# Fitting a minibinder to a Rhodococcus flavoprotein

Our starting design is a helical minibinder of 64 residues that lays its first and second helices against a flavoprotein from an unclassified Rhodococcus. The target sequence may be just one domain of that protein. Every structure and outcome here is computed, and none has been checked by experiment.

Target: MNSDGTGRSRLLYVVTGGFQAALALDRVAAAQHGGRFEVQVILTKSAQRFLTRVALGALAQRAPLIDAFDEYDHALHVELADWADGVIVHPATMDFVARLAHGFGNSPAMLAVQCTRAPVVVCPSLPPGGALNEGYRDNVRRLSLRDNVSVVAPVSGISASSGSEGIGVCVPFEQALSALADLKSDMLE

Starting design: MTEDERLMRLHILEVFEITKELRKEYSAEELAGFEEEFRSAVERYASYLTKEELDEIRSFLRSR

Co-folded model of the target and the binder:
């Protein structure tokens, strides 16, 4: 039985560096409201420029984690990979996308995302020009071949065939949640 | 006011300060989505803010 009426879905929320990280607390609070999700947040070191673990811990039901191996004396990535019913990386840096595309496992969050069988939604937030970068496009294409991974194109740098050079701002978090539900449904086929 | 309400208020005020700094580095177009999401959060938690805080944030977000 999934969480559609009898329990909460376990959401691993990976927050990486970018100004959009500043609103993660509100997103966690909203996602937990109404009992739909049990949220585990993990913050990369770069995300902490915009949001502290202490501030997030004030309203998170599960204590937020820091994405560093030396913070833990156990195999955190195994725990997270098994625990999650879904994963959202929001915002996802261009670097995070690249590391994921190439099988890197150099942090607990990265390794958990590599190893989990749960649906994973990645929401890139890119600098100007990033959406047109050939390496980035190859990385997204590579990730699309993984049956449990969906990359949601940034709002301003949309994947339109026109080659728009707009800003690569990640989608609103509600769209990430919607994409996660769609991916989960697709995987059950 | 509960401790959770106090901490959410402090968070909103911190994001306000961050937004002021972001406007120095990013264009209105670049920040439009972020500022709209922030405005939505401010309204959701408006009762945790003083009237003075709420009025100041609303006024700032309306200004371009």
């Amino acid at each position: 039985m999934n969480s559609d009426g009898t329990g909460r879905s376990r959401l691993l929320y990976v927050v990486t560096g970018g100004f959009q990280a500043a609103l993660a607390l509100d997103r966690v609070a909203a996602a937990q409201h109404g009992g739909r999700f049990e949220v585990q947040v993990i913050l990369t070191k770069s995300a902490q420029r915009f949001l502290t673990r202490v501030a997030l811990g004030a309203l998170a039901q599960r204590a937020p984690l820091i994405d560093a191996f030396d913070e833990y004396d156990h195999a955190l990535h195994v725990e997270l990979a098994d625990w999650a019913d879904g994963v959202i990386v929001h915002p996802a840096t261009m670097d995070f996308v690249a590391r994921l595309a190439h099988g890197f496992g150099n942090s607990p969050a990265m390794l958990a995302v590599q190893c989990t069988r749960a649906p994973v939604v990645v929401c890139p937030s890119l600098p100007p020009g990033g959406a047109l970068n050939e390496g980035y496009r190859d990385n997204v294409r590579r990730l699309s071949l993984r049956d449990n991974v969906s990359v949601v194109a940034p709002v301003s740098g949309i994947s339109a065939s026109s080659g728009s050079e707009g800003i690569g701002v990640c989608v609103p978090f509600e769209q990430a949640l919607s994409a996660l539900a769609d991916l989960k449904s697709d995987m059950l086929e | 006011m509960t401790e959770d309400e106090r901490l959410m208020r402090l968070h909103i005020l911190e994001v306000f300060e961050i937004t002021k700094e972001l406007r120095k580095e990013y264009s209105a177009e670049e920040l439009a989505g972020f500022e709209e999401e922030f405005r939505s959060a401010v309204e959701r938690y408006a009762s945790y803010l003083t009237k003075e805080e709420l009025d100041e944030i609303r006024s700032f977000l309306r200004s371009r």

On the binder's first helix, Leu7 rests against the target's Ala58, Met8 against Leu25 and Leu59, His11 against Leu25, and Val15 against Leu23. The binder's Leu22, Tyr26 and Leu31 gather around the target's Phe19.

On the second helix, Phe34 spreads across the target's Phe19, Gln20, Ala22 and Leu23. The binder's Glu37 and Phe38 also meet Leu23, and Glu37 forms a salt bridge with the target's Arg27. Toward the edges, the binder's Glu30 touches the target's Ile167, and its Ala41 touches the target's Asp26.

All edits are to the binder. We compare each new design with the working design, the best one up to that point.

## The middle of the interface

We begin with aspartate 4 to tyrosine, histidine 11 to valine, phenylalanine 34 to threonine and alanine 41 to asparagine. This design is predicted to bind far more weakly, and it cannot be placed on the target with confidence. Threonine is too small to cover the surface that Phe34 covers, and valine may fall short of the target's Leu25. Both are plausible losses, but with four edits together we cannot assign blame. We keep the starting design.

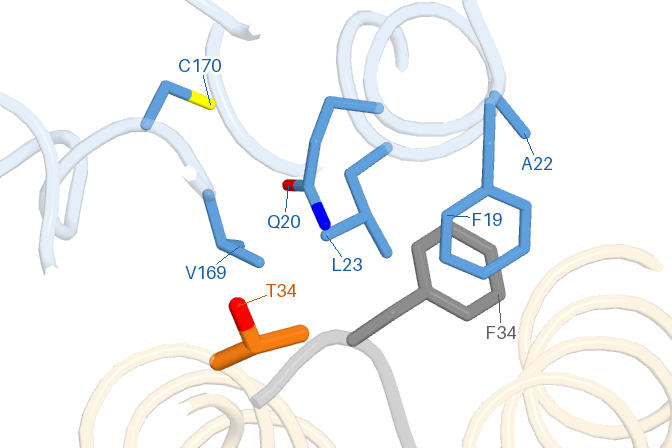
Phenylalanine 34 to threonine beside the target's Phe19, Gln20, Ala22 and Leu23, with the old side chain gray, the new one orange and target residues blue. The close-ups each come from a single predicted structure, whose polar contacts are dashed; the text counts only contacts that most of the models share.

Next come leucine 22 to glutamine, glutamate 37 to lysine, phenylalanine 38 to valine and arginine 44 to lysine. Predicted affinity falls steeply, again without a reliable pose. Lysine at 37 would put a positive charge where a negative one pairs with the target's Arg27. Glutamine would bring a polar group to the target's Phe19, and valine would offer its Leu23 less surface. Any of these could contribute, and we keep none of the edits.

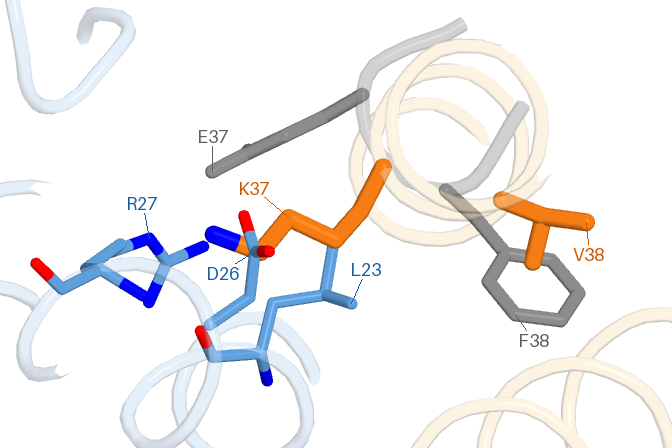
Glutamate 37 to lysine and phenylalanine 38 to valine, laid onto the earlier pose near the target's Leu23, Asp26 and Arg27.

Now a single edit, histidine 11 to tyrosine, is predicted to strengthen binding greatly. Histidine simply lies against the target's Leu25. Tyrosine keeps that contact and adds hydrogen bonds to the backbone of the target's Ala22 and Leu25. The likely advantage is a longer aromatic side chain that covers nonpolar surface while delivering a hydroxyl to the main chain.

Elsewhere, the binder's Ile18 now meets the target's Ala22, and Glu37 sits close to the like-charged Asp26 of the target. This becomes the working design.

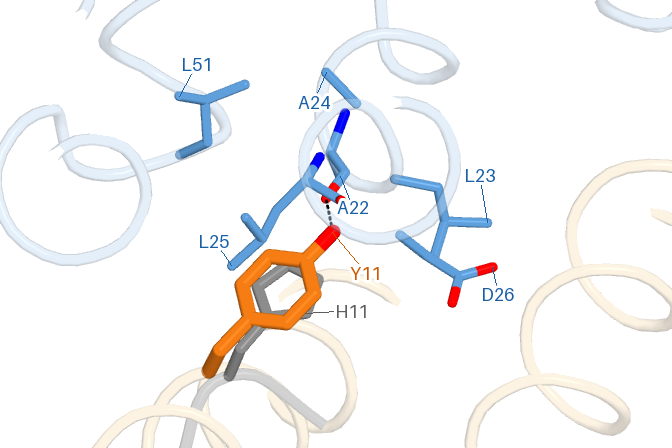
Histidine 11 to tyrosine, with the target's Ala22, Leu23, Ala24, Leu25, Asp26 and Leu51.

From there we try tyrosine 11 to glutamine, tyrosine 26 to lysine, glutamate 37 to proline and arginine 44 to isoleucine. The result is expected to be a much weaker binder, and its position on the target is uncertain. The edits take away the rings that meet the target's Leu25 and Phe19, along with the charges that pair with its Arg27 and Asp26. Proline, lacking a backbone NH, may also disrupt the second helix. These effects cannot be separated, and the working design stands.

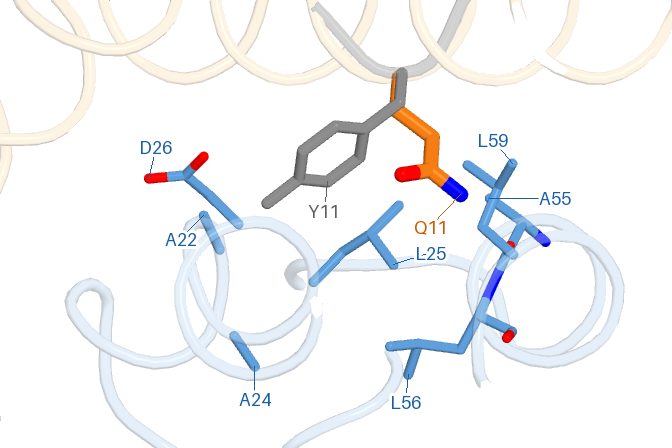
Tyrosine 11 to glutamine, laid onto the earlier pose near the target's Ala22, Leu25, Asp26 and Leu59.

The next design combines glutamate 29 to glutamine, leucine 31 to asparagine, phenylalanine 34 to isoleucine and glutamate 37 to phenylalanine. Its predicted affinity is far lower, and no dependable pose emerges. Asparagine would make a polar neighbor for the target's Phe19, and phenylalanine cannot form a salt bridge with its Arg27. Isoleucine is hydrophobic, but has neither the reach nor the flat face of Phe34. These remain possible explanations, and we set the design aside.

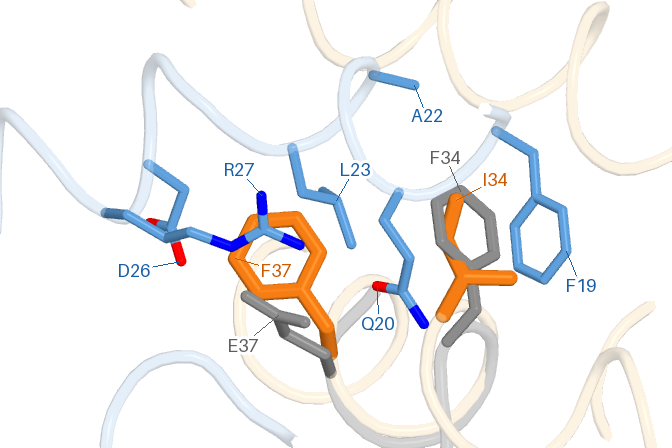
Phenylalanine 34 to isoleucine and glutamate 37 to phenylalanine, laid onto the earlier pose near the target's Phe19, Leu23 and Arg27.

Then we take glutamate 29 to aspartate, phenylalanine 34 to leucine, glutamate 37 to glutamine and arginine 44 to glutamate. Together they are predicted to weaken binding sharply, leaving the placement in doubt. Leucine offers less surface than the ring it replaces, and glutamine gives up the charge facing the target's Arg27. At 44, a salt bridge with the target's Asp26 would become a meeting of two acids. Again no single edit can be held responsible, and none carries forward.

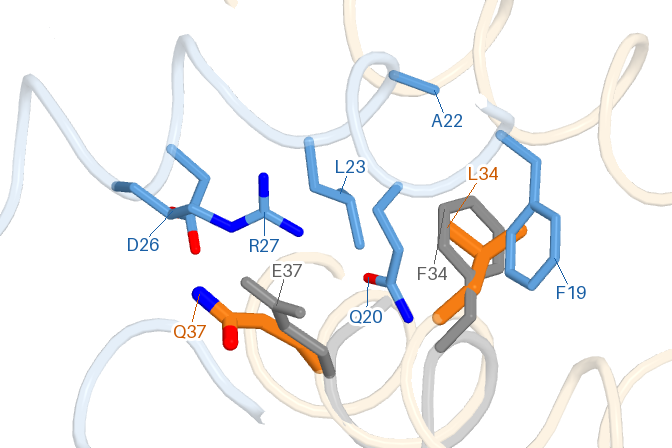
Phenylalanine 34 to leucine and glutamate 37 to glutamine, laid onto the earlier pose near the target's Phe19, Leu23, Asp26 and Arg27.

## Around the target's Phe19

We change glutamate 30 to phenylalanine, and predicted affinity falls. The glutamate lies against the target's Ile167, whereas the new ring meets its Phe19 and Val169. That sounds like suitable hydrophobic chemistry, but the binder's Tyr26 loses its own contact with Phe19. The ring seems to displace a neighbor, so a new contact need not be a net gain. Glu30 stays.

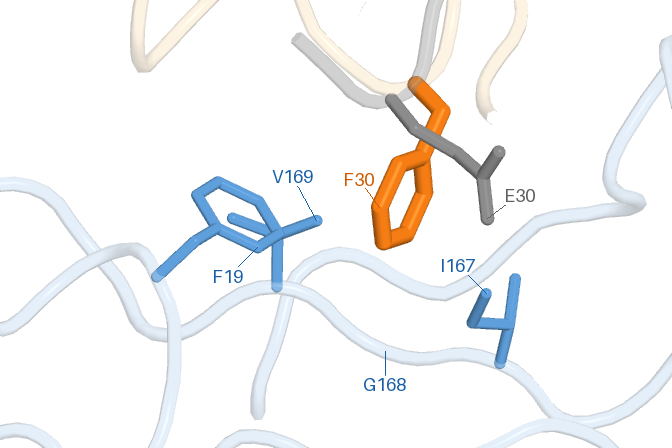
Glutamate 30 to phenylalanine, with the target's Phe19, Ile167, Gly168 and Val169.

One position along, leucine 31 to histidine is predicted to weaken binding greatly. Leucine sits against the target's Phe19, while histidine makes no lasting contact with the target. The binder's Tyr26 picks up a contact with the target's Ile167, which evidently does not compensate. Because this edit comes alone, it is good evidence that the site suits a nonpolar side chain better than a polar ring. We keep Leu31.

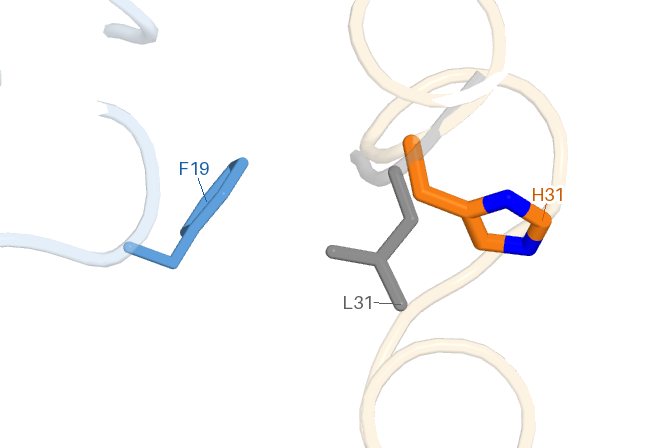
Leucine 31 to histidine, beside the target's Phe19.

## Along the first helix

With glutamate 14 to arginine, the design is predicted to bind more weakly. Glutamate only grazes the target's Thr52, and arginine brushes Arg49, Phe50 and Thr52 without settling against any of them. Bringing a positive charge near the target's Arg49 may be unfavorable, though such faint contacts cannot establish the cause. Glu14 remains.

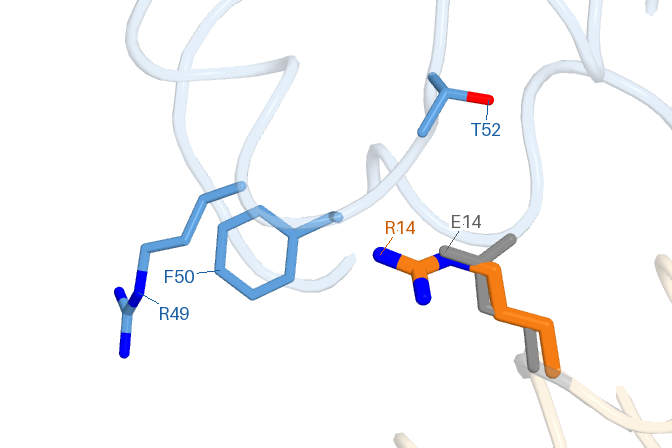
Glutamate 14 to arginine, with the target's Arg49, Phe50 and Thr52.

Back at position 11, tyrosine 11 to leucine gives a lower predicted affinity. Leucine still lies against the target's Leu25, but its side chain cannot make the hydrogen bonds to the backbone of Ala22 and Leu25. Histidine and leucine both touch Leu25 without those bonds, and both trail tyrosine. That suggests the reach of the hydroxyl matters beyond the packing alone. We keep Tyr11.

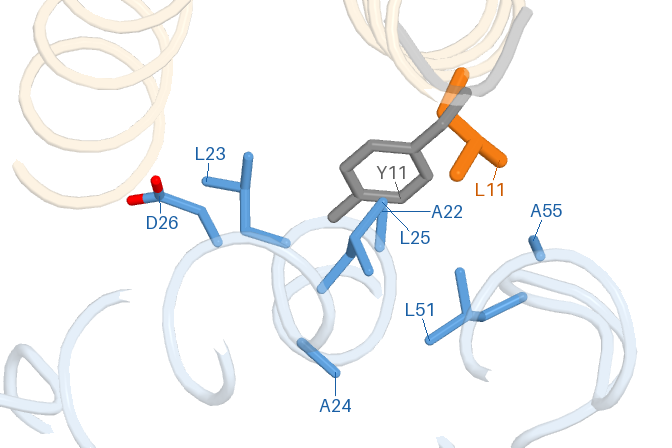
Tyrosine 11 to leucine, with the target's Ala22, Leu25, Asp26 and their neighbors.

Near the start of the helix, we change aspartate 4 to glutamate, and predicted affinity rises. In the working design the aspartate rests against the target's Leu59, and so does the glutamate, so the contacts do not explain the gain. The extra methylene may fit the leucine better, and glutamate generally favors a helix more than aspartate does. Glu4 joins the working design.

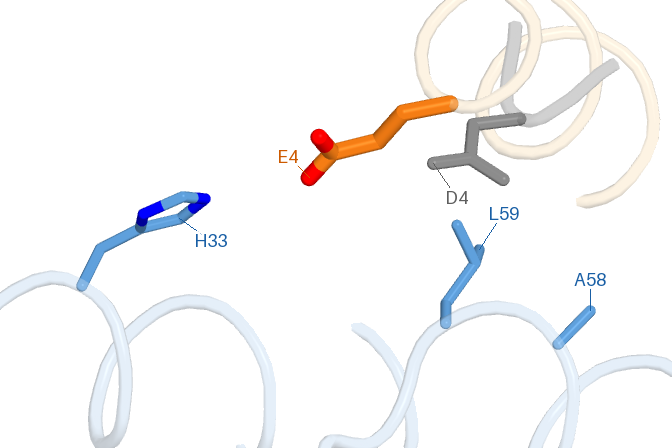
Aspartate 4 to glutamate, with the target's His33, Ala58 and Leu59.

## The turn between the helices

For glutamate 29 to valine, predicted affinity is essentially unchanged. Glutamate lies against the target's Ile158, and the shorter valine only skims it. The binder's Tyr11 also gains a hydrogen bond to the backbone of the target's Leu23, with no evident net benefit. This edge position seems to tolerate either side chain, and we stay with Glu29.

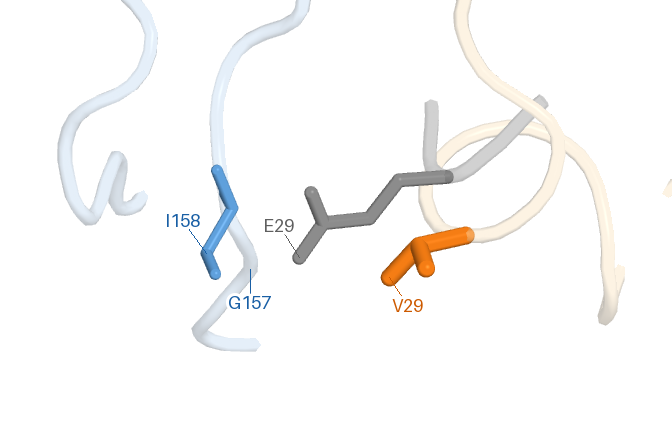
Glutamate 29 to valine, with the target's Gly157 and Ile158.

In the loop itself, serine 27 to leucine leaves predicted affinity about where it is. Neither side chain holds a contact with the target, so the added hydrophobic surface apparently has nothing to cover. Ser27 stays.

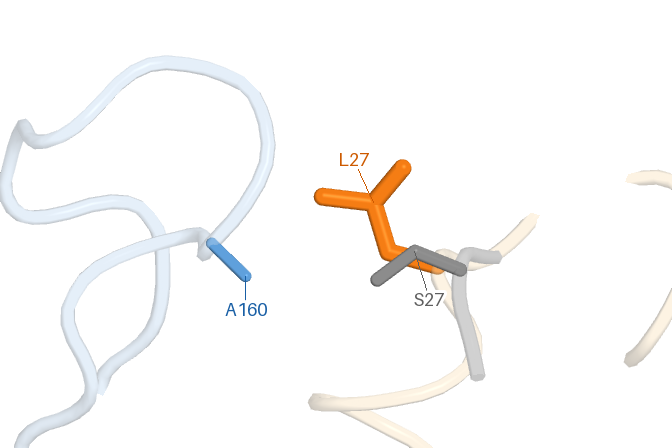
Serine 27 to leucine, with the target's Ala160.

## Facing the target's Asp26 and Leu59

Now we combine leucine 10 to glutamate, phenylalanine 16 to alanine, tyrosine 45 to arginine and tyrosine 48 to leucine. This design is expected to be a stronger binder. Positions 10, 16 and 48 have no sustained contact with the target before or after. At 45, a hydrogen bond to the target's Asp26 becomes a salt bridge, so that acid now pairs with the binder's Arg44 and Arg45.

The binder's Ala41 also regains its contact with Asp26, while Tyr11 loses its hydrogen bond to the target's Leu25 backbone. The new charge pair is an appealing explanation, but it is never tested alone, and the other edits could act through the binder's own fold. All four enter the working design.

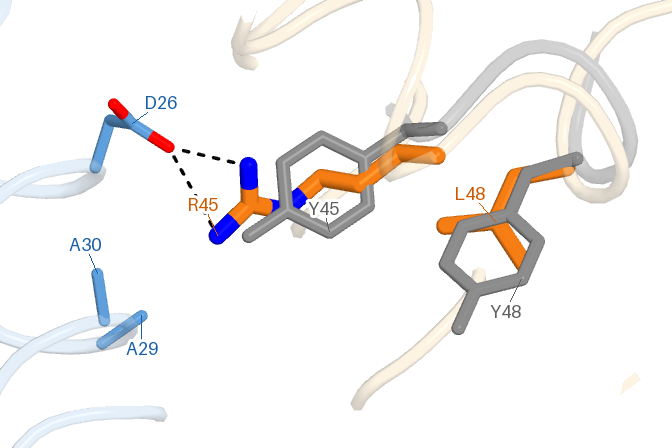
Tyrosine 45 to arginine and tyrosine 48 to leucine, with the target's Asp26, Ala29 and Ala30.

We then try leucine 7 to isoleucine, phenylalanine 34 to arginine, alanine 41 to tyrosine and arginine 44 to histidine. Predicted affinity falls a long way, and the pose can no longer be trusted. Arginine at 34 would push a charge into a largely nonpolar patch. Tyrosine might crowd the target's Asp26, and histidine, mostly neutral, would be a poor salt bridge partner for it. The cause is unresolved, and the working design stands.

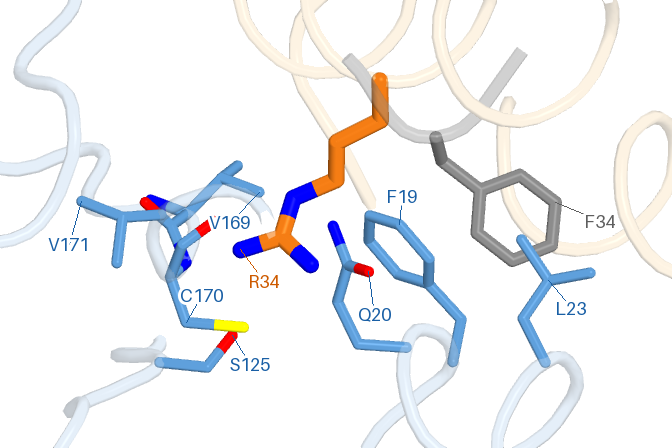
Phenylalanine 34 to arginine, laid onto the earlier pose near the target's Phe19, Gln20, Leu23 and Val169.

With methionine 8 to arginine, the design is predicted to bind much more weakly. Methionine lies against the target's Leu59, while arginine finds no stable partner. The binder's Glu37 is no longer close to the target's Asp26, but any relief from that repulsion is not enough. Both side chains are long and flexible, so methionine's nonpolar character is probably what counts. We keep Met8.

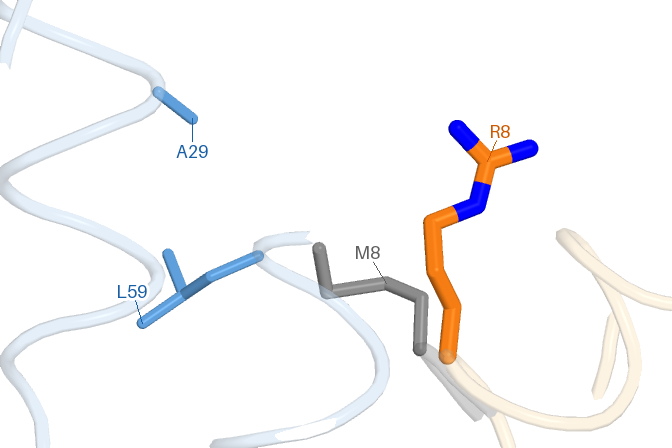
Methionine 8 to arginine, with the target's Ala29 and Leu59.

## The assembled interface

The best design overall carries histidine 11 to tyrosine, aspartate 4 to glutamate, and the group of leucine 10 to glutamate, phenylalanine 16 to alanine, tyrosine 45 to arginine and tyrosine 48 to leucine. It is predicted to bind far more tightly than the starting design, and its interface is modelled with confidence.

Final design: MTEEERLMREYILEVAEITKELRKEYSAEELAGFEEEFRSAVERRASLLTKEELDEIRSFLRSR

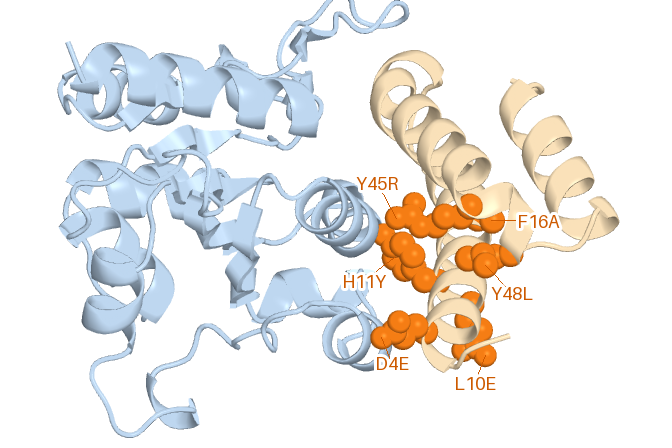
The whole final complex, with the target pale blue, the binder pale orange and the side chains that differ from the start as orange spheres.

## What this target wants

The predictions favor nonpolar cover for the target's hydrophobic residues, with polar groups placed to meet specific partners. Single edits give the clearest evidence. Binder position 11 favors tyrosine, which in the final model lies against the target's Leu25 and Asp26 and hydrogen bonds to the backbone of Ala22 and Asp26. Position 31 favors leucine against the target's Phe19. Beside the target's Leu59, position 8 favors methionine, and position 4 prefers glutamate to aspartate.

The binder's Phe34 and Phe38 cover the target's Leu23, while its Leu22 and Tyr26 flank Phe19. Its Glu37 pairs with the target's Arg27, and Arg44 and Arg45 pair with Asp26. The predictions favor keeping this arrangement, although these positions change only in groups, so their individual worth is uncertain.

The predictions disfavor arginine at 8 or 14, histidine at 31, phenylalanine at 30, and combinations that strip away central rings and salt bridges together. Positions 27 and 29 look more forgiving, but the hydrophobic side chains tried there bring no predicted gain.